Nanobody designs against a Eubacteriales molybdopterin oxidoreductase

The starting design was a 126-residue nanobody (VHH) that sat with CDR2 and CDR3 against a molybdopterin oxidoreductase from Eubacteriales, possibly a single domain of it. All structures here, and all gains, losses or ties in binding, were computed rather than measured.

Target sequence: MKELICIVCPKGCHLKVDEENGCAVTGNGCPRGAEYGKNELLHPTRVLTSTVKVAGGLHRRLPVKTSAPIPKGMLFEAVRLLDEVRLEAPVKAGQVVVPNVLGTGADIVATRSMEKAR

Starting nanobody: QVQLQESGGGLVQAGGSLRLSCAASERLSSFKIMGWFRQGPGKEREFAAAIILSLGFPYYADSVKGRFTISRDNDKNTVYLQMNSLKPDDTAVYYCAARRNLGGRNWYRPEGMDYWGQGTQVTVSS

A model of the two together, with the target as the first chain:
Amino acid sequence: MKELICIVCPKGCHLKVDEENGCAVTGNGCPRGAEYGKNELLHPTRVLTSTVKVAGGLHRRLPVKTSAPIPKGMLFEAVRLLDEVRLEAPVKAGQVVVPNVLGTGADIVATRSMEKAR
Amino acid sequence: QVQLQESGGGLVQAGGSLRLSCAASERLSSFKIMGWFRQGPGKEREFAAAIILSLGFPYYADSVKGRFTISRDNDKNTVYLQMNSLKPDDTAVYYCAARRNLGGRNWYRPEGMDYWGQGTQVTVSS
């Protein structure tokens, strides 16, 4: 039995999801809360934030994030992939660093600009 | 000088299969991404498939997904494109491409690749 807070409506229902009974949901105040509870257990997703190497910039690394949540089970592999990334300054905030990371449909994007070093 | 040499093209009937090979003059580990683009008659060169070499992770254009499989053999410095269930619309010159860096440029576009082979013709007859 796993407990979650529903975020699909203002009530913030305390959901109970029975993993061993077809992910049956109780505690929901609306039908969307039941669907949310099942989906969160079955397909958890997260926004990944990390850094990548930059050549020729004011700093050696640049912060990045996924443009949308990606499957939680892919976070480790995505981080390992980002260790291979090497950008060259200048970089603009919002610039796509890796498109369609690991086939997720989400991009890795820069969260900050970085100017070229003198 | 990096050289990429394609082979395996030819004439095949619709529904048939071909396997393309791209032999690199360097170890595959010196690249981050290798892949295949294709150019049909009167069309622009378009993305078909790519592989992130360190992970073996493949990407496919929607038009070939489920029919084409990209793979690699590090010992032979070769990337393969297995093409099944071929259609007349798959008729094109197929180009091998490679790139040394991961990130920064969009590898779904030809401009995102550093090195190119000379191409191999694939013709699918009805």
């Amino acid at each position: 039995m796993k407990e979650l807070i529903c975020i699909v409506c203002p009530k913030g229902c305390h959901l109970k999801v029975d993993e061993e009974n077809g992910c049956a949901v109780t505690g929901n105040g609306c039908p969307r809360g039941a669907e949310y509870g099942k989906n969160e257990l079955l397909h958890p997703t997260r926004v990944l934030t990390s850094t990548v190497k930059v050549a020729g910039g004011l700093h050696r690394r640049l912060p990045v994030k996924t443009s949308a949540p990606i499957p939680k089970g892919m976070l480790f592999e995505a981080v390992r992939l980002l260790d291979e990334v090497r950008l060259e300054a200048p970089v603009k905030a919002g610039q796509v660093v890796v498109p369609n990371v690991l086939g997720t449909g989400a991009d890795i994007v820069a969260t900050r600009s970085m100017e070229k070093a003198r | 000088q990096v050289q990429l040499q394609e082979s395996g093209g030819g004439l095949v009937q619709a529904g048939g299969s071909l396997r393309l090979s791209c032999a690199a003059s360097e170890r595959l580990s010196s690249f981050k991404i290798m892949g295949w683009f294709r150019q049909g008659p009167g069309k622009e060169r378009e993305f078909a498939a790519a592989i992130i070499l360190s992970l073996g992770f493949p990407y496919y254009a929607d038009s070939v997904k489920g029919r084409f499989t990209i793979s690699r053999d590090n010992d032979k410095n070769t990337v393969y494109l297995q093409m099944n269930s071929l259609k007349p619309d798959d008729t094109a010159v197929y180009y091998c491409a490679a790139r040394r860096n991961l990130g920064g440029r969009n590898w779904y576009r030809p401009e995102g690749m550093d090195y190119w082979g000379q191409g191999t013709q694939v013709t699918v007859s009805s």

Numbering runs sequentially along each chain, without an antibody scheme. In CDR2, I52 and L55 rested on the target's helical L81, and S54 hydrogen-bonded to target E84. F57 covered target L102 and G103, while Y59 hydrogen-bonded to the backbone of target N100 and L102. In CDR3, the binder's own L102 lay against target L81, E84 and V85, and G104 made a backbone-to-backbone hydrogen bond with target V97. Binder W107 and Y108 leaned on target P99, with Y108 also hydrogen-bonding to target N100.

Each design was made from the incumbent, the best so far, and compared with it. Replacements always refer to the binder.

1. With L102F in place, predicted binding fell sharply. The CDR3 leucine had nestled against target L81, E84 and V85, whereas the phenylalanine design could not be placed reliably. Both side chains are hydrophobic, so the larger, rigid ring was probably the wrong shape for this spot.

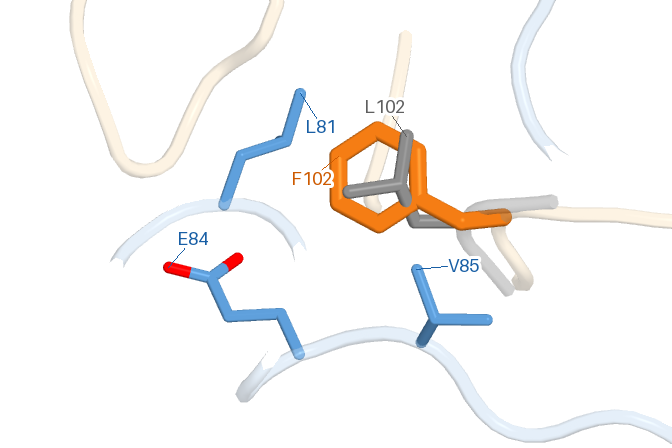
L102F beside target L81, E84 and V85, with the old side chain in gray, the new one in orange and target residues in blue. Only one of the repeated predictions is pictured each time, with dashes for its possible hydrogen bonds; some don't hold up in repeat predictions, and the text doesn't count them.

2. After L102R+G104Y, the predicted affinity was much lower. No trustworthy pose emerged. Arginine put a charge where leucine had met a largely hydrophobic patch, and tyrosine added bulk where glycine had bonded to the backbone of target V97. Either CDR3 replacement could have been responsible.

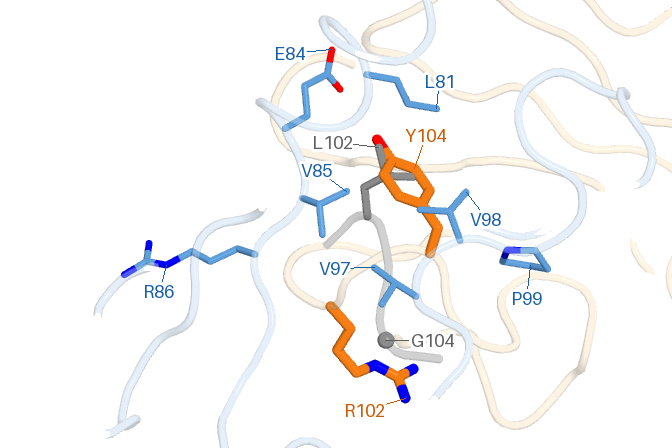
L102R+G104Y laid onto the earlier pose, near target L81, E84, V85 and V97.

3. The binder with R105G was a stronger predicted hit than the incumbent. The CDR3 arginine had made no consistent contact, and glycine only grazed target V97 and P99. In CDR1, binder K32 gained a salt bridge to target E84. Shedding the long side chain may have let the loop settle better. This design became the incumbent.

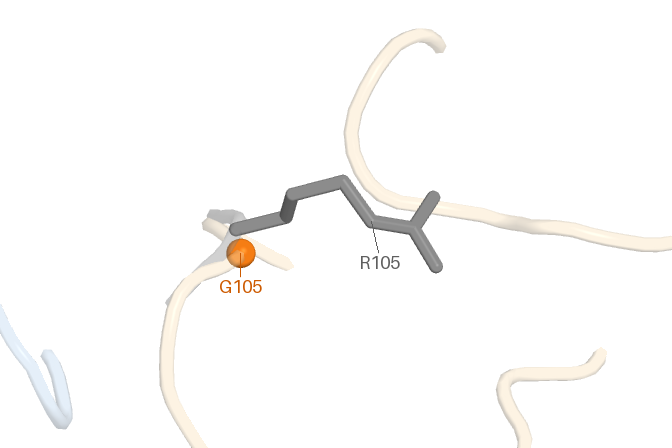
R105G, with no target residue close enough to be drawn.

4. With L55R+N101E in place, predicted binding rose. In CDR2, leucine had lain only against target L81. Arginine kept that contact, formed salt bridges with target E77 and E84, and rested along target R80, hydrogen-bonding to its backbone despite the nearby like charge. Binder position 101 in CDR3 went from no regular contact to brushing target R86. The contacts suggested that arginine mattered more, though neither replacement was tried alone. Both were carried forward.

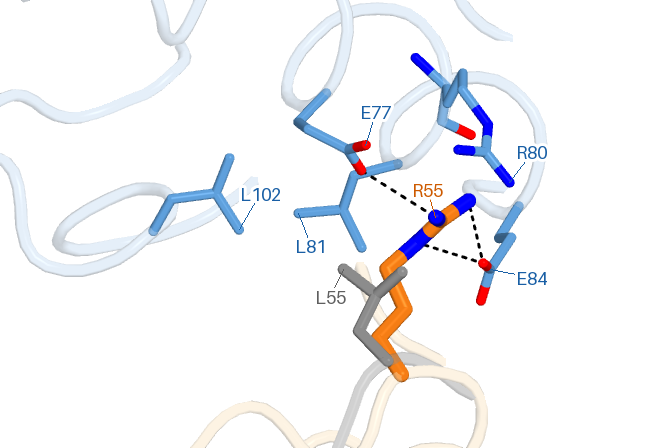
L55R among target E77, R80, L81 and E84.

5. After N106W+W107V, the modelled affinity was far lower. In the incumbent, both CDR3 residues lay against target P99, and W107 also reached target V98. The new pair still met P99, but the V98 contact went, and binder R55 lost its packing against target L81. Moving the bulky ring one position along may have shifted the whole binder.

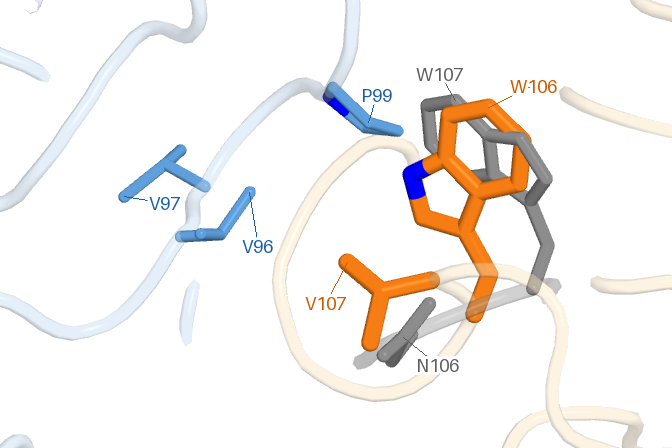
N106W+W107V near target V96, V97 and P99, with the old binder laid onto the new pose.

6. The binder with S54N+R55V was a much weaker predicted hit. Serine's hydrogen bond to target E84 dwindled to a glancing contact from asparagine. Valine, short and uncharged, kept none of arginine's interactions with the helix, and binder N106 came off target P99. Losing both CDR2 links to E84 plausibly contributed.

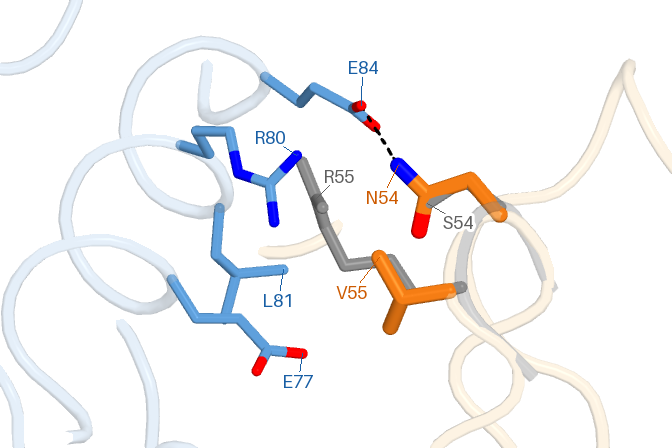
S54N+R55V facing target E77, R80, L81 and E84.

7. With G103D+Y108S in place, computed binding dropped steeply. The complex could not be modelled with confidence. Binder G103 had skimmed target V85, R86, L87, V97 and V98, mostly hydrophobic surroundings that would be expected to disfavor aspartate. Serine, meanwhile, lacked the ring that had covered target P99 and N100. The two CDR3 effects could not be separated.

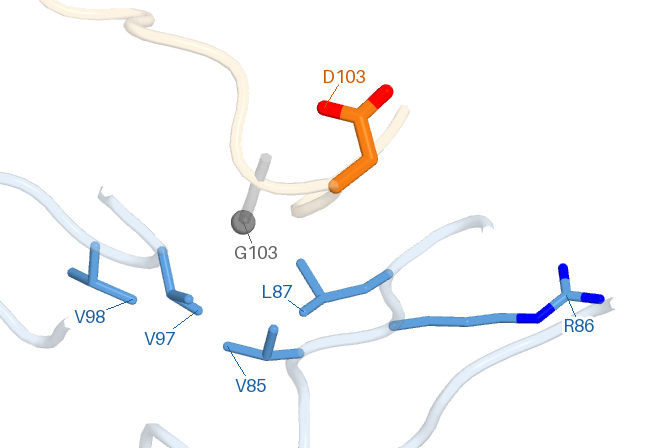
G103D beside target V85, R86, L87, V97 and V98.

8. After F57M+G105P, the predicted affinity was much lower. Methionine in CDR2 kept phenylalanine's contact with target L102 but not with target G103. Proline in CDR3 met target Q95, where glycine had grazed V97 and P99. Binder Y59, E101 and L102 gained contacts, but R55 lost its hold on target R80 and its salt bridge to E84. The interface seemed to have rearranged at the helix's expense.

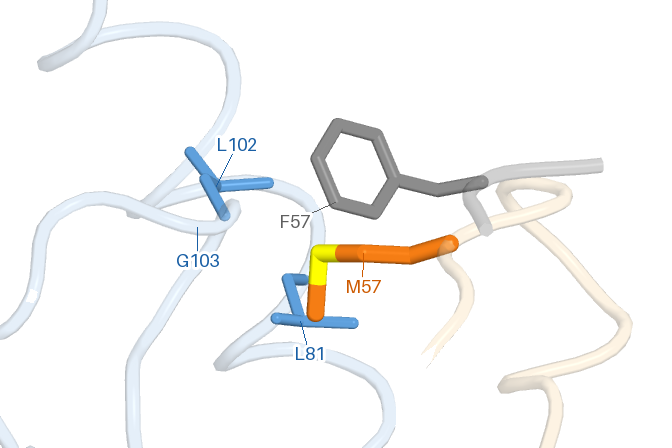
F57M near target L81, L102 and G103.

9. The binder with R55K+L102S was a far weaker predicted hit. It had no dependable pose. Lysine kept the positive charge but lacked the broad, multi-donor head of arginine, which had bridged target E77 and E84. Serine gave up leucine's hydrophobic contact with target L81 and V85. The pairing left open whether lysine alone would have served.

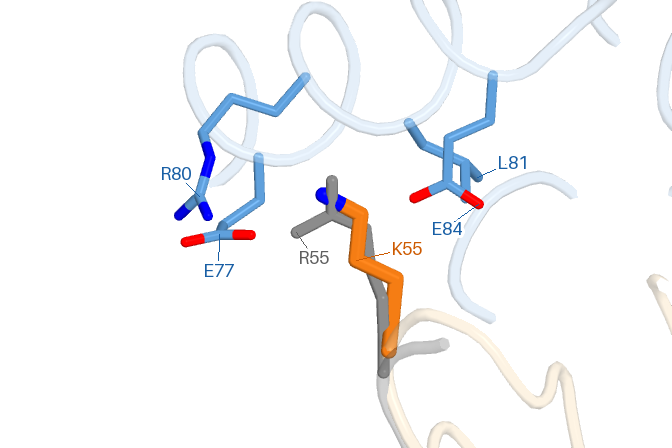
R55K laid onto the earlier pose, by target E77, R80, L81 and E84.

10. With K32S+R55L in place, predicted binding fell. Binder K32 had by now only a marginal contact with target E84, and serine had none that held. Leucine at 55 retained the packing against target L81 but lost both salt bridges and the backbone hydrogen bond. As binder E101 was still present, this supported, without proving, a contribution from R55.

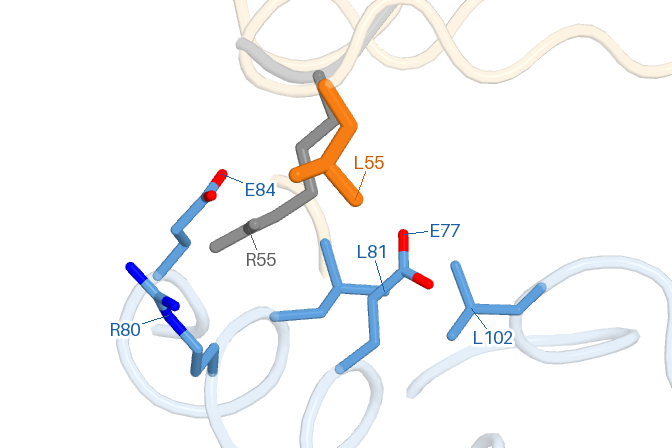
R55L among target E77, R80, L81 and E84.

11. After G56A+Y108F, the predicted affinity was higher. Neither glycine nor alanine at CDR2 position 56 engaged the target consistently. Phenylalanine lay against target P99 and N100 as tyrosine had, without the hydrogen bond to N100, which therefore seemed dispensable. The contacts did not explain the gain, although alanine may have steadied its loop. This design became the incumbent.

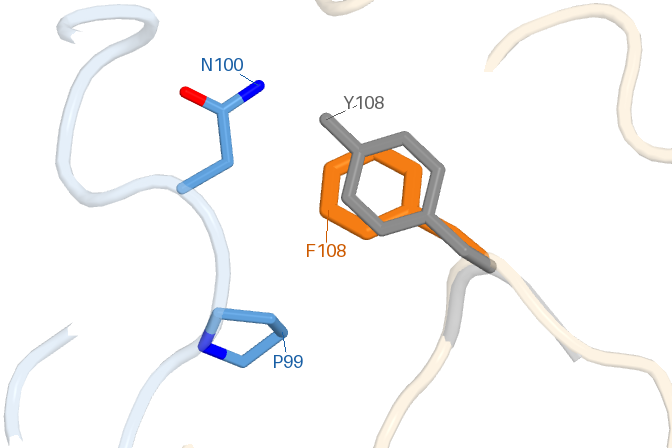
Y108F against target P99 and N100.

12. The binder with G103T was a much weaker predicted hit. Where glycine had made only light contacts, threonine pressed against target L87 and V97 and hydrogen-bonded to the V97 backbone. However, binder G104 lost its own backbone bond to V97, binder N106 left target P99, and binder R55 left target L81. The branched side chain apparently gained local contacts by displacing more useful ones.

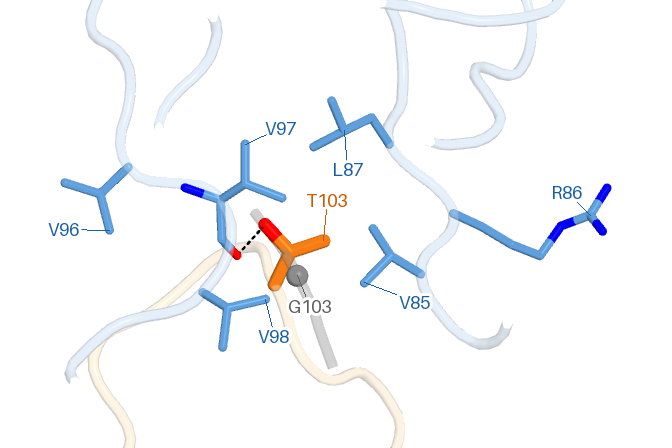
G103T beside target V85, L87, V97 and V98.

13. With R55T+Y59F in place, modelled binding fell a long way. No credible pose was found. Threonine could not reproduce arginine's salt bridges, and phenylalanine lacked the hydroxyl of binder Y59, which had hydrogen-bonded to the backbone of target N100 and L102. Two sets of polar CDR2 contacts were removed together, so neither could be singled out.

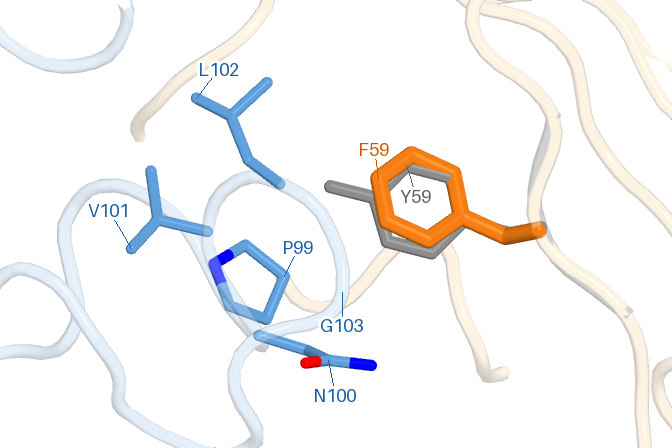
Y59F laid onto the earlier pose, along target P99 to G103.

14. After K32S+F108T, the predicted affinity was far lower. Serine again gave up lysine's faint contact with target E84, and threonine did not maintain phenylalanine's packing against target P99 and N100. The missing ring was the likelier cause, consistent with design 7, although K32S was never tested alone.

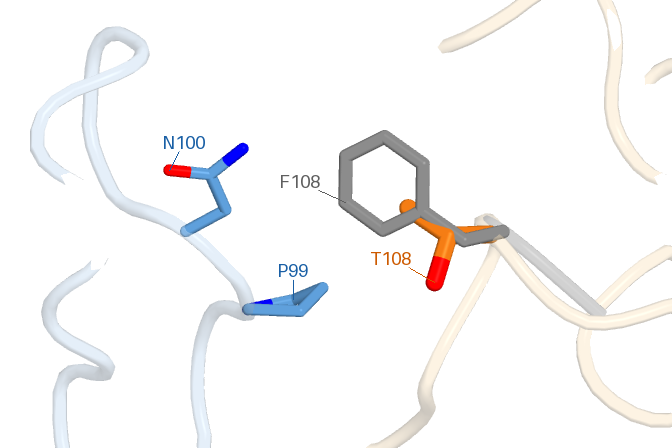
F108T opposite target P99 and N100.

15. The binder with G104Y+G105A was a much weaker predicted hit. Tyrosine preserved the backbone hydrogen bond to target V97. Alanine brushed only target P99, where glycine had also reached V97, and binder N106 lost its contact with P99. These modest changes did not fully explain the drop, but this stretch of CDR3 may have needed glycine's flexibility.

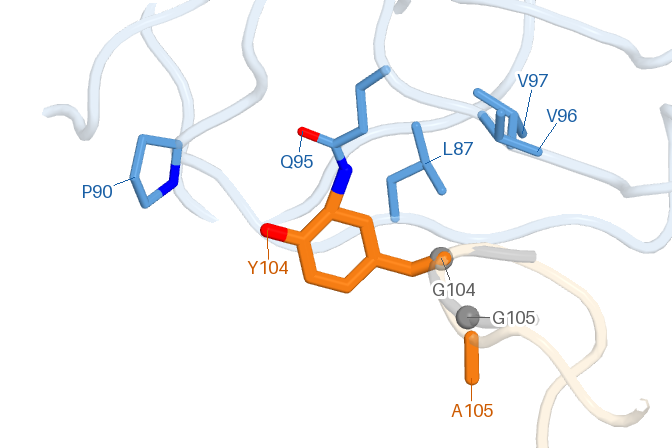
G104Y+G105A near target L87, P90, Q95, V96 and V97.

The best design overall was design 11, which carried L55R+G56A+N101E+R105G+Y108F. It had a confidently modelled interface and was predicted to bind far better than the start.

Final nanobody: QVQLQESGGGLVQAGGSLRLSCAASERLSSFKIMGWFRQGPGKEREFAAAIILSRAFPYYADSVKGRFTISRDNDKNTVYLQMNSLKPDDTAVYYCAARRELGGGNWFRPEGMDYWGQGTQVTVSS

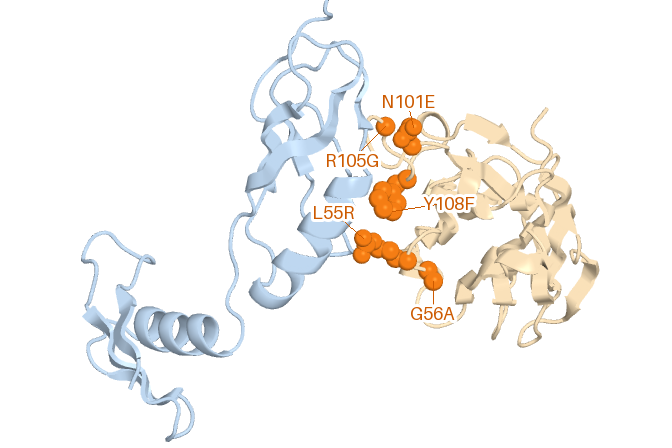
The final complex, with the target in pale blue, the binder in pale orange and side chains that differ from the start as orange spheres.

The predictions favored a binder that held both the target's E77–E84 helix and its V97–L102 loop. At the helix, they favored arginine at binder position 55, long enough to cross target L81 and pair with E77 and E84, with serine at 54 bonding to E84. Binder I52 and L102 supplied aliphatic packing around target L81, and phenylalanine at 102 was strongly disfavored.

Along the target loop, the favored binder kept F57 against target L102, Y59 bonding to the backbone, N106 and W107 on target P99, and an aromatic ring at 108, which did not need a hydroxyl. Most of these preferences came from paired replacements and remained tentative. The predictions also favored glycines at binder positions 103 to 105, with G104 bonding to the backbone of target V97. Adding side chains there was the clearest thing to avoid, even when they made new contacts, along with shortening R55 or removing the rings that faced target P99.